The target is an ATP-binding protein.

Target sequence: MSAPEIPDAERTTCSQARAETSAAVRPLCAALPWRLARGLYEDALLVADELVANAIRHGDGMTRFSACVHGRDLVISVRDRSTRLPCDQPHDPTRPGGFGWLMIQHLARRVSVDRHDDGKTVTAVLRIDRPNGDTASRR

Starting minibinder sequence: SKIKKKVEKIIDEFIEYFKKNPDEHPPFRDLVERIQDYVEKHPVGEDELEHLLRILTVIFRKVRRRQ

Predicted structure:
Amino acid sequence: MSAPEIPDAERTTCSQARAETSAAVRPLCAALPWRLARGLYEDALLVADELVANAIRHGDGMTRFSACVHGRDLVISVRDRSTRLPCDQPHDPTRPGGFGWLMIQHLARRVSVDRHDDGKTVTAVLRIDRPNGDTASRR
Amino acid sequence: SKIKKKVEKIIDEFIEYFKKNPDEHPPFRDLVERIQDYVEKHPVGEDELEHLLRILTVIFRKVRRRQ
């Protein structure tokens, strides 16, 4: 083991993930008009909630959560214990994904899944991308 | 239930919006229609209805925002 691991789902909860996401996104929101900041904040929390819920419900528990900012991107990652890929079949309760997964794909600029021997990491990247003239580029 | 009525109401509002704006937001229209079909064909519990309401609320803001 090369680094301390966050304990299983017992330590990491939706509440903790929301708090980490909120703290990470705050600087990005501070640079935006209030309407856009609220939208990004809500999107970030929903994406975090959905990724965590999928890991708990379908991924055999969450082993790592992170939310951090790279430039203008908020990067949210969740690691779990299942190598099963998310599915866009919302009526199949045995598969991760469903309507939340489809919505994440529409909210995020990019979504990726990296498989490991003992699970997978799902990463969603958010940014406020708008047509030219949006106030984010002008402050 | 109250939550089911809220979900049905927001779906109805989307359907009316998309009738008036048939070329707007095709991926979100598809998602709302899939949610509508799912709710109509399945007994959906209160927890799942609350989850669907959150999803629909986010879509609503995205659709209005891009107007």

All structures and effects on binding described here are computed predictions, not measurements.

Would R54V/K62I leave the binder holding the target any differently from the starting design?

Result: Yes, more weakly, the prediction says. Both positions lie on the binder's third helix, where R54 forms a salt bridge with target D49 and K62 forms one with target D43. Valine and isoleucine cannot pair with these acids, which may explain the loss, although the variant cannot be placed reliably on the target. The starting design remains the reference, the best design so far and the one each step builds on.

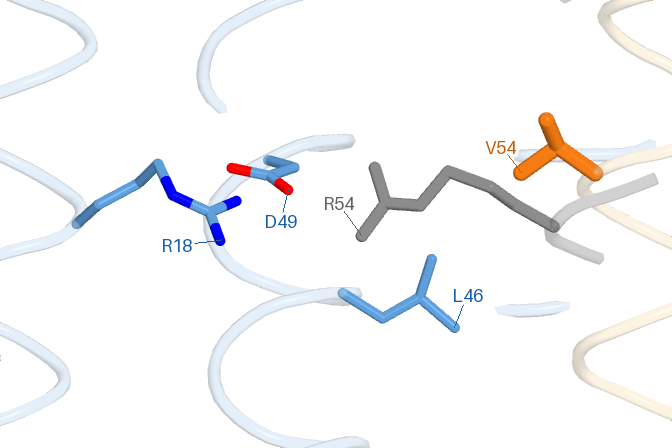
R54V beside target R18, L46 and D49, with the old side chain gray, the new one orange and the target's residues blue. Throughout, dashed lines are the polar contacts of just the one model drawn; the description keeps to bonds found in a majority of the models.

Would F14I/I55M be a step backward for this binder?

Result: No, it is a predicted step forward. On the third helix, binder I55 rests against target F99 and M103, whereas M55 meets F99 and E50. The longer, unbranched methionine may follow this surface more easily. Binder position 14, on the first helix, has no lasting contact with the target before or after, but the paired change leaves the credit unassigned. Both mutations enter the reference.

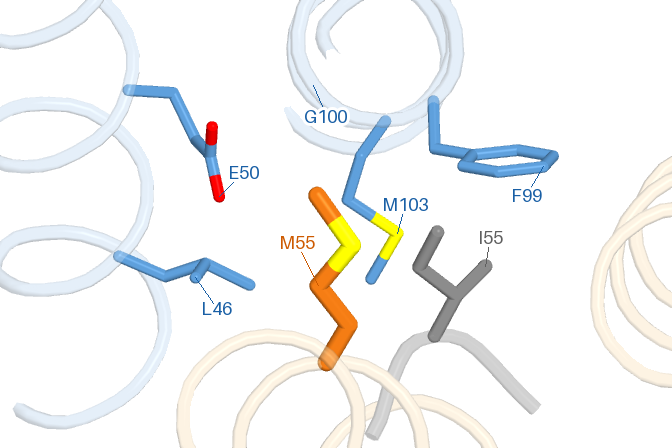
I55M among target L46, E50, F99, G100 and M103.

What is Y38D/L52F likely to do to binding?

Result: Likely diminish it greatly. In the reference, Y38 on the binder's second helix lies against target T94 and F99, and L52 on the third just grazes F99. The variant has no dependable modelled placement, so its contacts are unknown. A charge beside the target's aromatic ring could be costly, as could crowding by a new phenylalanine. Neither mutation is kept.

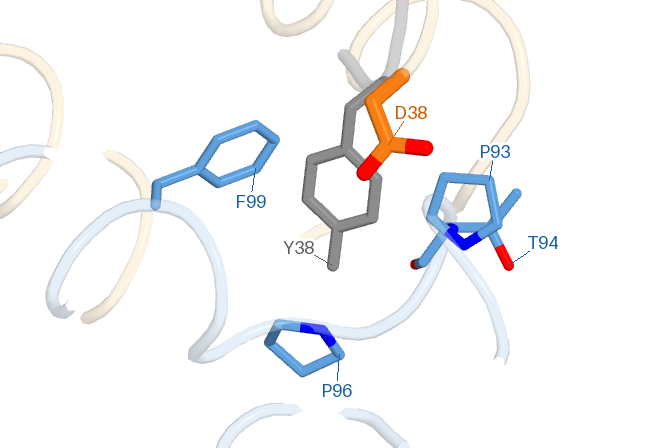
Y38D, with the variant overlaid on the earlier design's pose, near target P93, T94, P96 and F99.

Would H51R make the binder bind any differently from the reference?

Result: No, essentially no differently in the prediction. Binder H51, on the third helix, hydrogen-bonds to target E50. Arginine makes this a salt bridge, but also brings its positive charge close to target R57. The attraction and repulsion plausibly offset each other, so a new charge pair has to be judged together with its neighbors. The reference keeps H51.

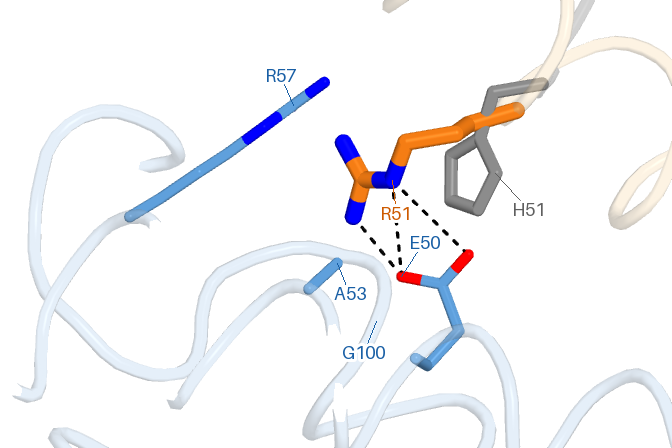
H51R with target E50, A53, R57 and G100.

Would E48I/K62R set this binder back?

Result: Yes, predicted binding worsens. Binder position 48, early in the third helix, touches target P96 as either glutamate or isoleucine. At binder position 62, arginine preserves the salt bridge to target D43 but lacks lysine's contact with target L107. That missing nonpolar contact may matter, though this step cannot separate the two mutations. Both are dropped.

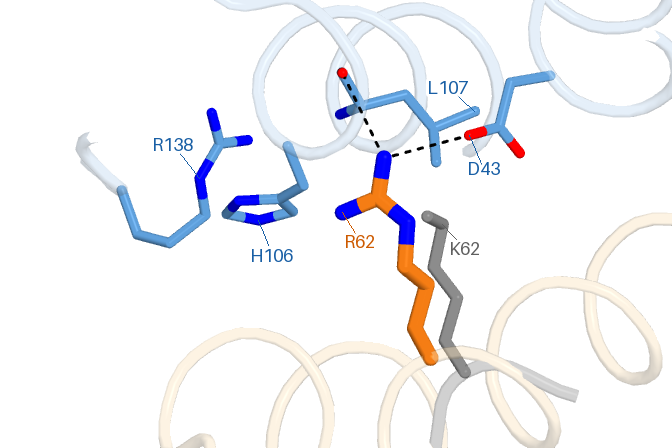
K62R near target D43, H106, L107 and R138.

What is D47E/I59V likely to do to binding?

Result: Likely diminish it. On the third helix, binder D47 has no steady partner, while the longer E47 reaches target R57 in a salt bridge. Binder position 59 still meets target M103 as the smaller valine, and the binder shifts on the target. The shift or the reduced nonpolar bulk may outweigh the new bridge, but the cause is unresolved. The reference stands.

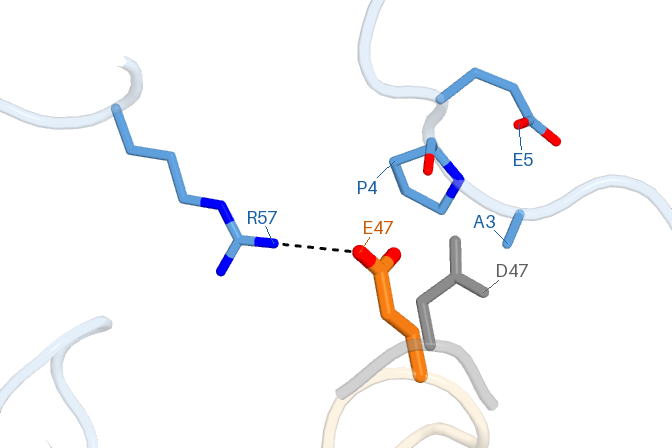
D47E beside target A3, P4, E5 and R57.

Would P27S/E48Q change how tightly the binder holds the target?

Result: Yes, it is expected to hold more weakly. P27, in a binder loop, sits against target H106, which serine only brushes. Binder position 48 leaves target P96 for P4 and T94, the binder moves, and its L31 loses target L102. Proline may help by stiffening the loop as well as by touching the histidine, although either mutation could be responsible. Neither is carried forward.

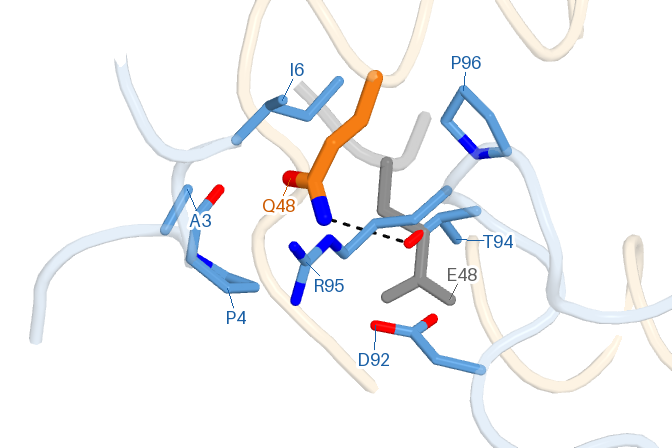
E48Q among target A3, P4, I6, D92, T94, R95 and P96.

Would R66A be a step backward?

Result: No, the prediction is more like standing still. Binder position 66, at the end of the third helix, makes no persistent target contact as arginine or alanine, which fits the lack of effect. Binder P27 stops packing against target H106, at no evident cost. The reference retains R66.

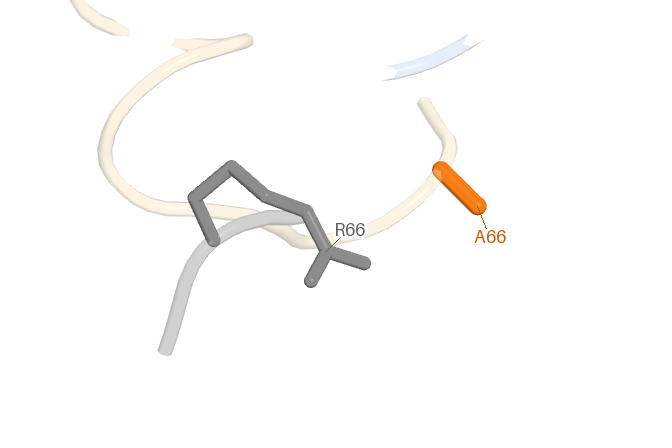
R66A, with the old binder overlaid on the new pose and no target residue near enough to draw.

How is I35M likely to affect binding?

Result: It is likely to enhance it. Binder position 35, on the second helix, contacts target F99 both before and after. The new contacts appear on the third helix, where binder R54 gains a hydrogen bond to the backbone of target L45 and settles against L46. Flexible methionine may accommodate F99 in a way that seats the neighboring helix better. I35M joins the reference.

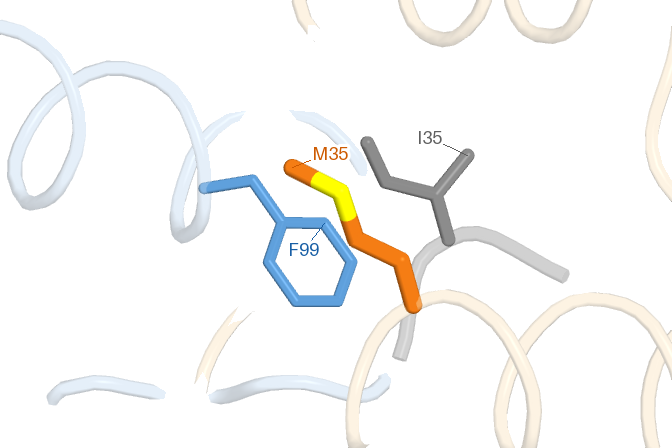
I35M next to target F99.

Would R34A/E48L leave binding any different from that of the reference?

Result: Yes, it is modelled as weaker. R34, on the binder's second helix, leans on target F99, whereas alanine only skims F99 and P93. Binder position 48 keeps its contact with target P96 as leucine. Removing arginine's long side chain may leave F99 less well covered, but losing the glutamate could also contribute. The pair is set aside.

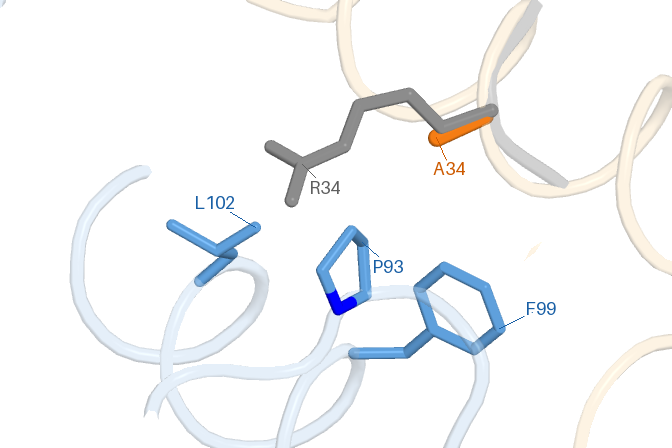
R34A with target P93, F99 and L102.

Would K62H cost this binder ground?

Result: No, it gains ground in the prediction. Binder K62 forms a salt bridge with target D43 and touches L107. Histidine hydrogen-bonds to D43 and packs against both residues, suggesting that a compact polar ring suits this border between acidic and nonpolar surface. Elsewhere, binder L31 takes over from P27 in packing against target H106, and binder R54 loses its hydrogen bond to target L45. K62H becomes part of the reference.

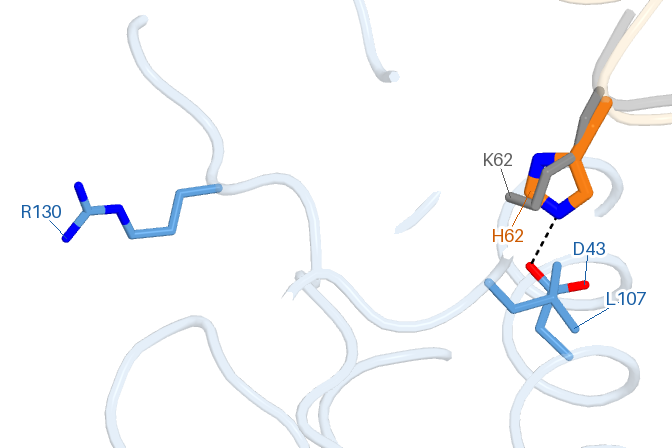
K62H beside target D43, L107 and R130.

What is K41N likely to do to binding?

Result: Likely nothing. Position 41 is on the binder's second helix, and neither lysine nor asparagine engages the target steadily. Exchanging one polar side chain for another here apparently leaves the interface undisturbed, even though a charge is removed. K41 stays.

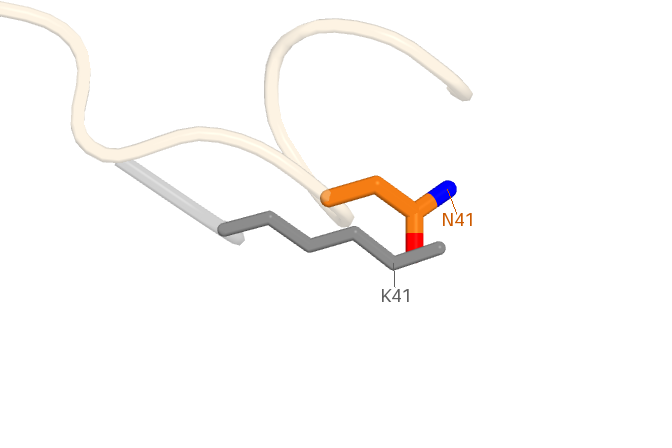
K41N, with no target residue close enough to be shown.

Would H51N alter the binder's hold on the target?

Result: No, the computed hold is essentially the same. Binder H51 hydrogen-bonds to target E50, which the shorter asparagine hardly reaches. Meanwhile, binder M55 picks up contact with E50, and binder P27 packs against target H106 again. Either these contacts compensate, or the hydrogen bond is worth little, as is common where water can take its place. The reference is unchanged.

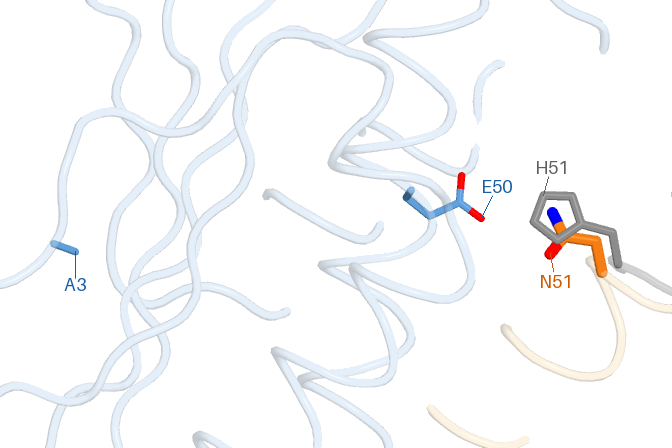
H51N near target A3 and E50.

Would I59W be a step backward for this binder?

Result: Yes, predicted binding worsens sharply. Binder I59, on the third helix, rests on target M103. Tryptophan reaches target L46 as well, but the binder is displaced: its L31 loses target F99, and its R54 loses both target L46 and the salt bridge to D49. New contacts with target E42, E50 and R57 do not make up the difference. The large ring probably does not fit the space available, and I59 is retained.

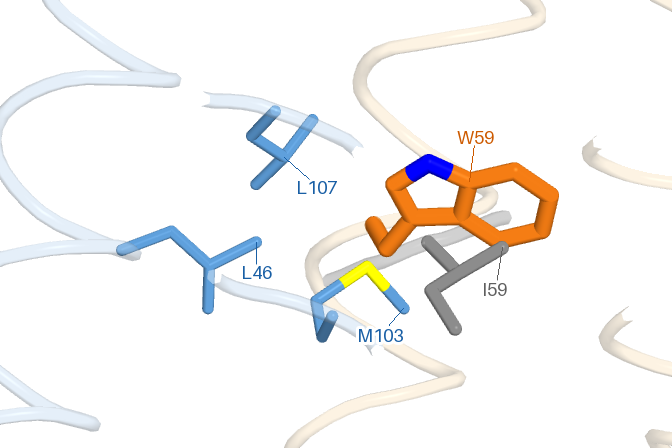
I59W, with the old binder overlaid on the new pose, among target L46, M103 and L107.

What effect is Y38L likely to have on binding?

Result: Likely little or none. Leucine preserves the contact of binder Y38 with target F99 and adds P96. Binder R34 also closes on F99, while binder L31 loses target H106. An aromatic ring thus seems unnecessary at position 38, and nonpolar bulk may be enough. That reading also fits the large predicted loss with Y38D/L52F, without proving that aspartate causes it. The reference keeps Y38.

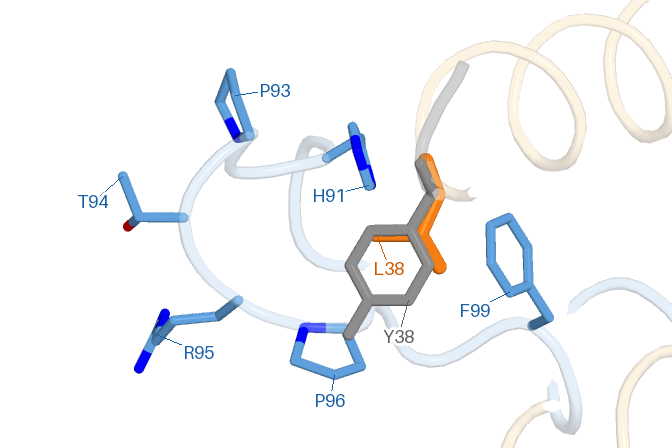
Y38L beside target H91, P93, T94, R95, P96 and F99.

Would D47V leave the binder binding any differently from the reference?

Result: No, essentially no difference is predicted. Neither aspartate nor valine at binder position 47 holds a stable contact with the target. Of the side chains tried here, only the longer glutamate reaches target R57, so these short ones probably have little to offer the interface. The mutation is not adopted.

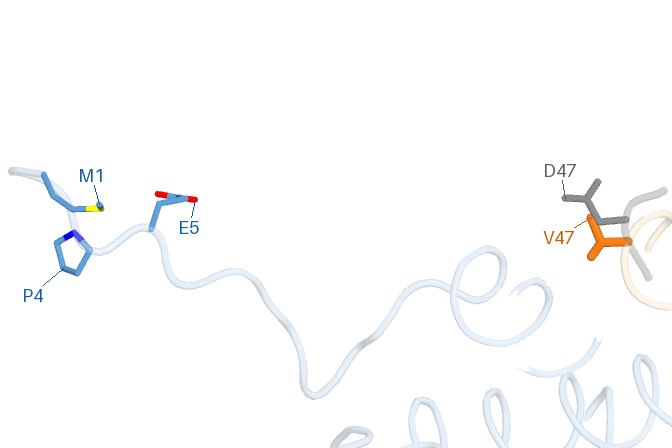
D47V near target M1, P4 and E5.

Would R34I be a setback?

Result: Yes, modelled binding becomes far worse. In the current reference, binder R34 only brushes target F99 and L102. Isoleucine makes fuller contact with F99, but the binder repositions, its L31 losing target H106 and its V58 losing target M103. A branched, nonpolar side chain may improve one local contact while disturbing the wider fit. R34 stays.

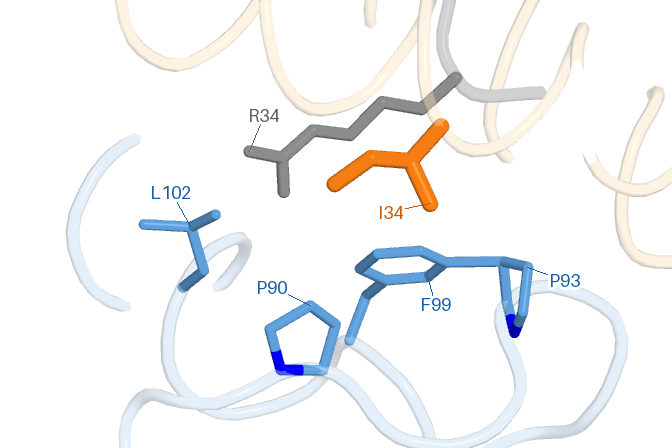
R34I with target P90, P93, F99 and L102.

What is H62R likely to do to binding?

Result: Likely diminish it. Arginine at binder position 62 forms a salt bridge with target D43, but gives up histidine's packing against D43 and L107. Binder L31 also loses target H106, although R34 gains contact with target F99 and R54 regains its hydrogen bond to target L45. As in E48I/K62R, arginine misses L107, suggesting that close fit matters more here than a full charge. H62 is kept.

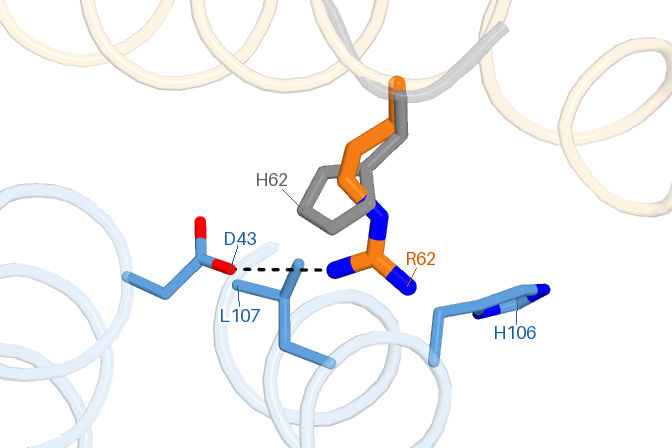
H62R beside target D43, H106 and L107.

Would V58L make any difference to how the binder holds the target?

Result: Yes, it is predicted to hold far more weakly. Binder V58, on the third helix, nestles among target L46, M103 and L107, while leucine touches only L46. The binder shifts, so that its R54 loses target L46 and its L31 loses target H106. Binder P27 trades its backbone hydrogen bond to H106 for simple packing. The site appears too tight for even one extra carbon, and the reference keeps V58.

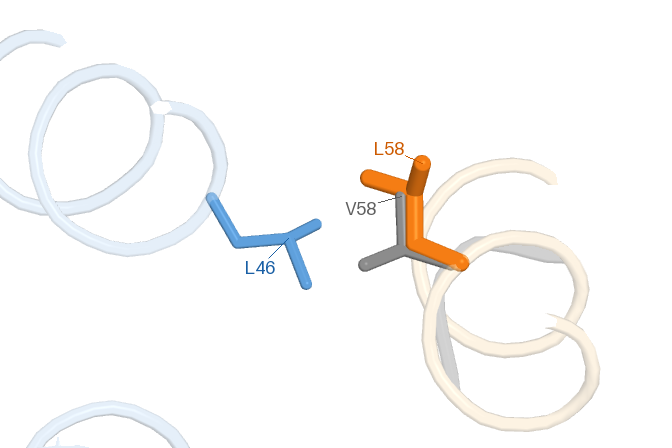
V58L, with the old binder overlaid on the new pose, next to target L46.

The best design overall carries F14I/I35M/I55M/K62H. It is predicted to bind far better than the starting design, and its interface is modelled with confidence.

Final sequence: SKIKKKVEKIIDEIIEYFKKNPDEHPPFRDLVERMQDYVEKHPVGEDELEHLLRMLTVIFRHVRRRQ

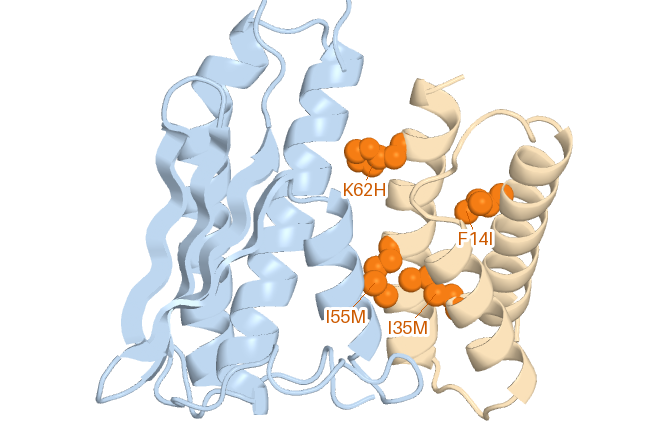
The whole final complex, with the target pale blue, the binder pale orange and the side chains that differ from the start as orange spheres.

The predictions favor a binder that covers the target's nonpolar L46, F99, L102, M103 and L107 with side chains of well-matched size. Binder L31, M35, Y38, L52 and M55 surround F99. Methionine is favored over isoleucine at position 35, and possibly at 55, where it is tested only alongside F14I. Position 38 accepts tyrosine or leucine. Binder V58 and I59 are best kept at their present size, since leucine at 58 or tungsten-free bulk such as tryptophan at 59 displaces the binder at a large predicted cost.

Around this core, the favored design meets the target's acids with basic or polar side chains: binder R54 pairs with target D49, R61 with E42 and D43, and H62 with D43. At position 62, histidine, which also packs against target L107, is preferred to lysine or arginine. Binder position 51, facing target E50, is more tolerant, accepting histidine, arginine or asparagine. The binder's loop residues P27 and F28 hold target H106.

The predictions argue for keeping binder R34, light as its contact is, and against removing the charges at 54 and 62 together or combining an acid at 38 with a larger residue at 52. Replacing binder E48 always accompanies a predicted loss, though it is never tested alone, and the single mutations at 41, 47 and 66 offer nothing. Above all, they favor preserving how the binder sits, because every variant seen to shift it is predicted to bind worse, whatever contacts it gains.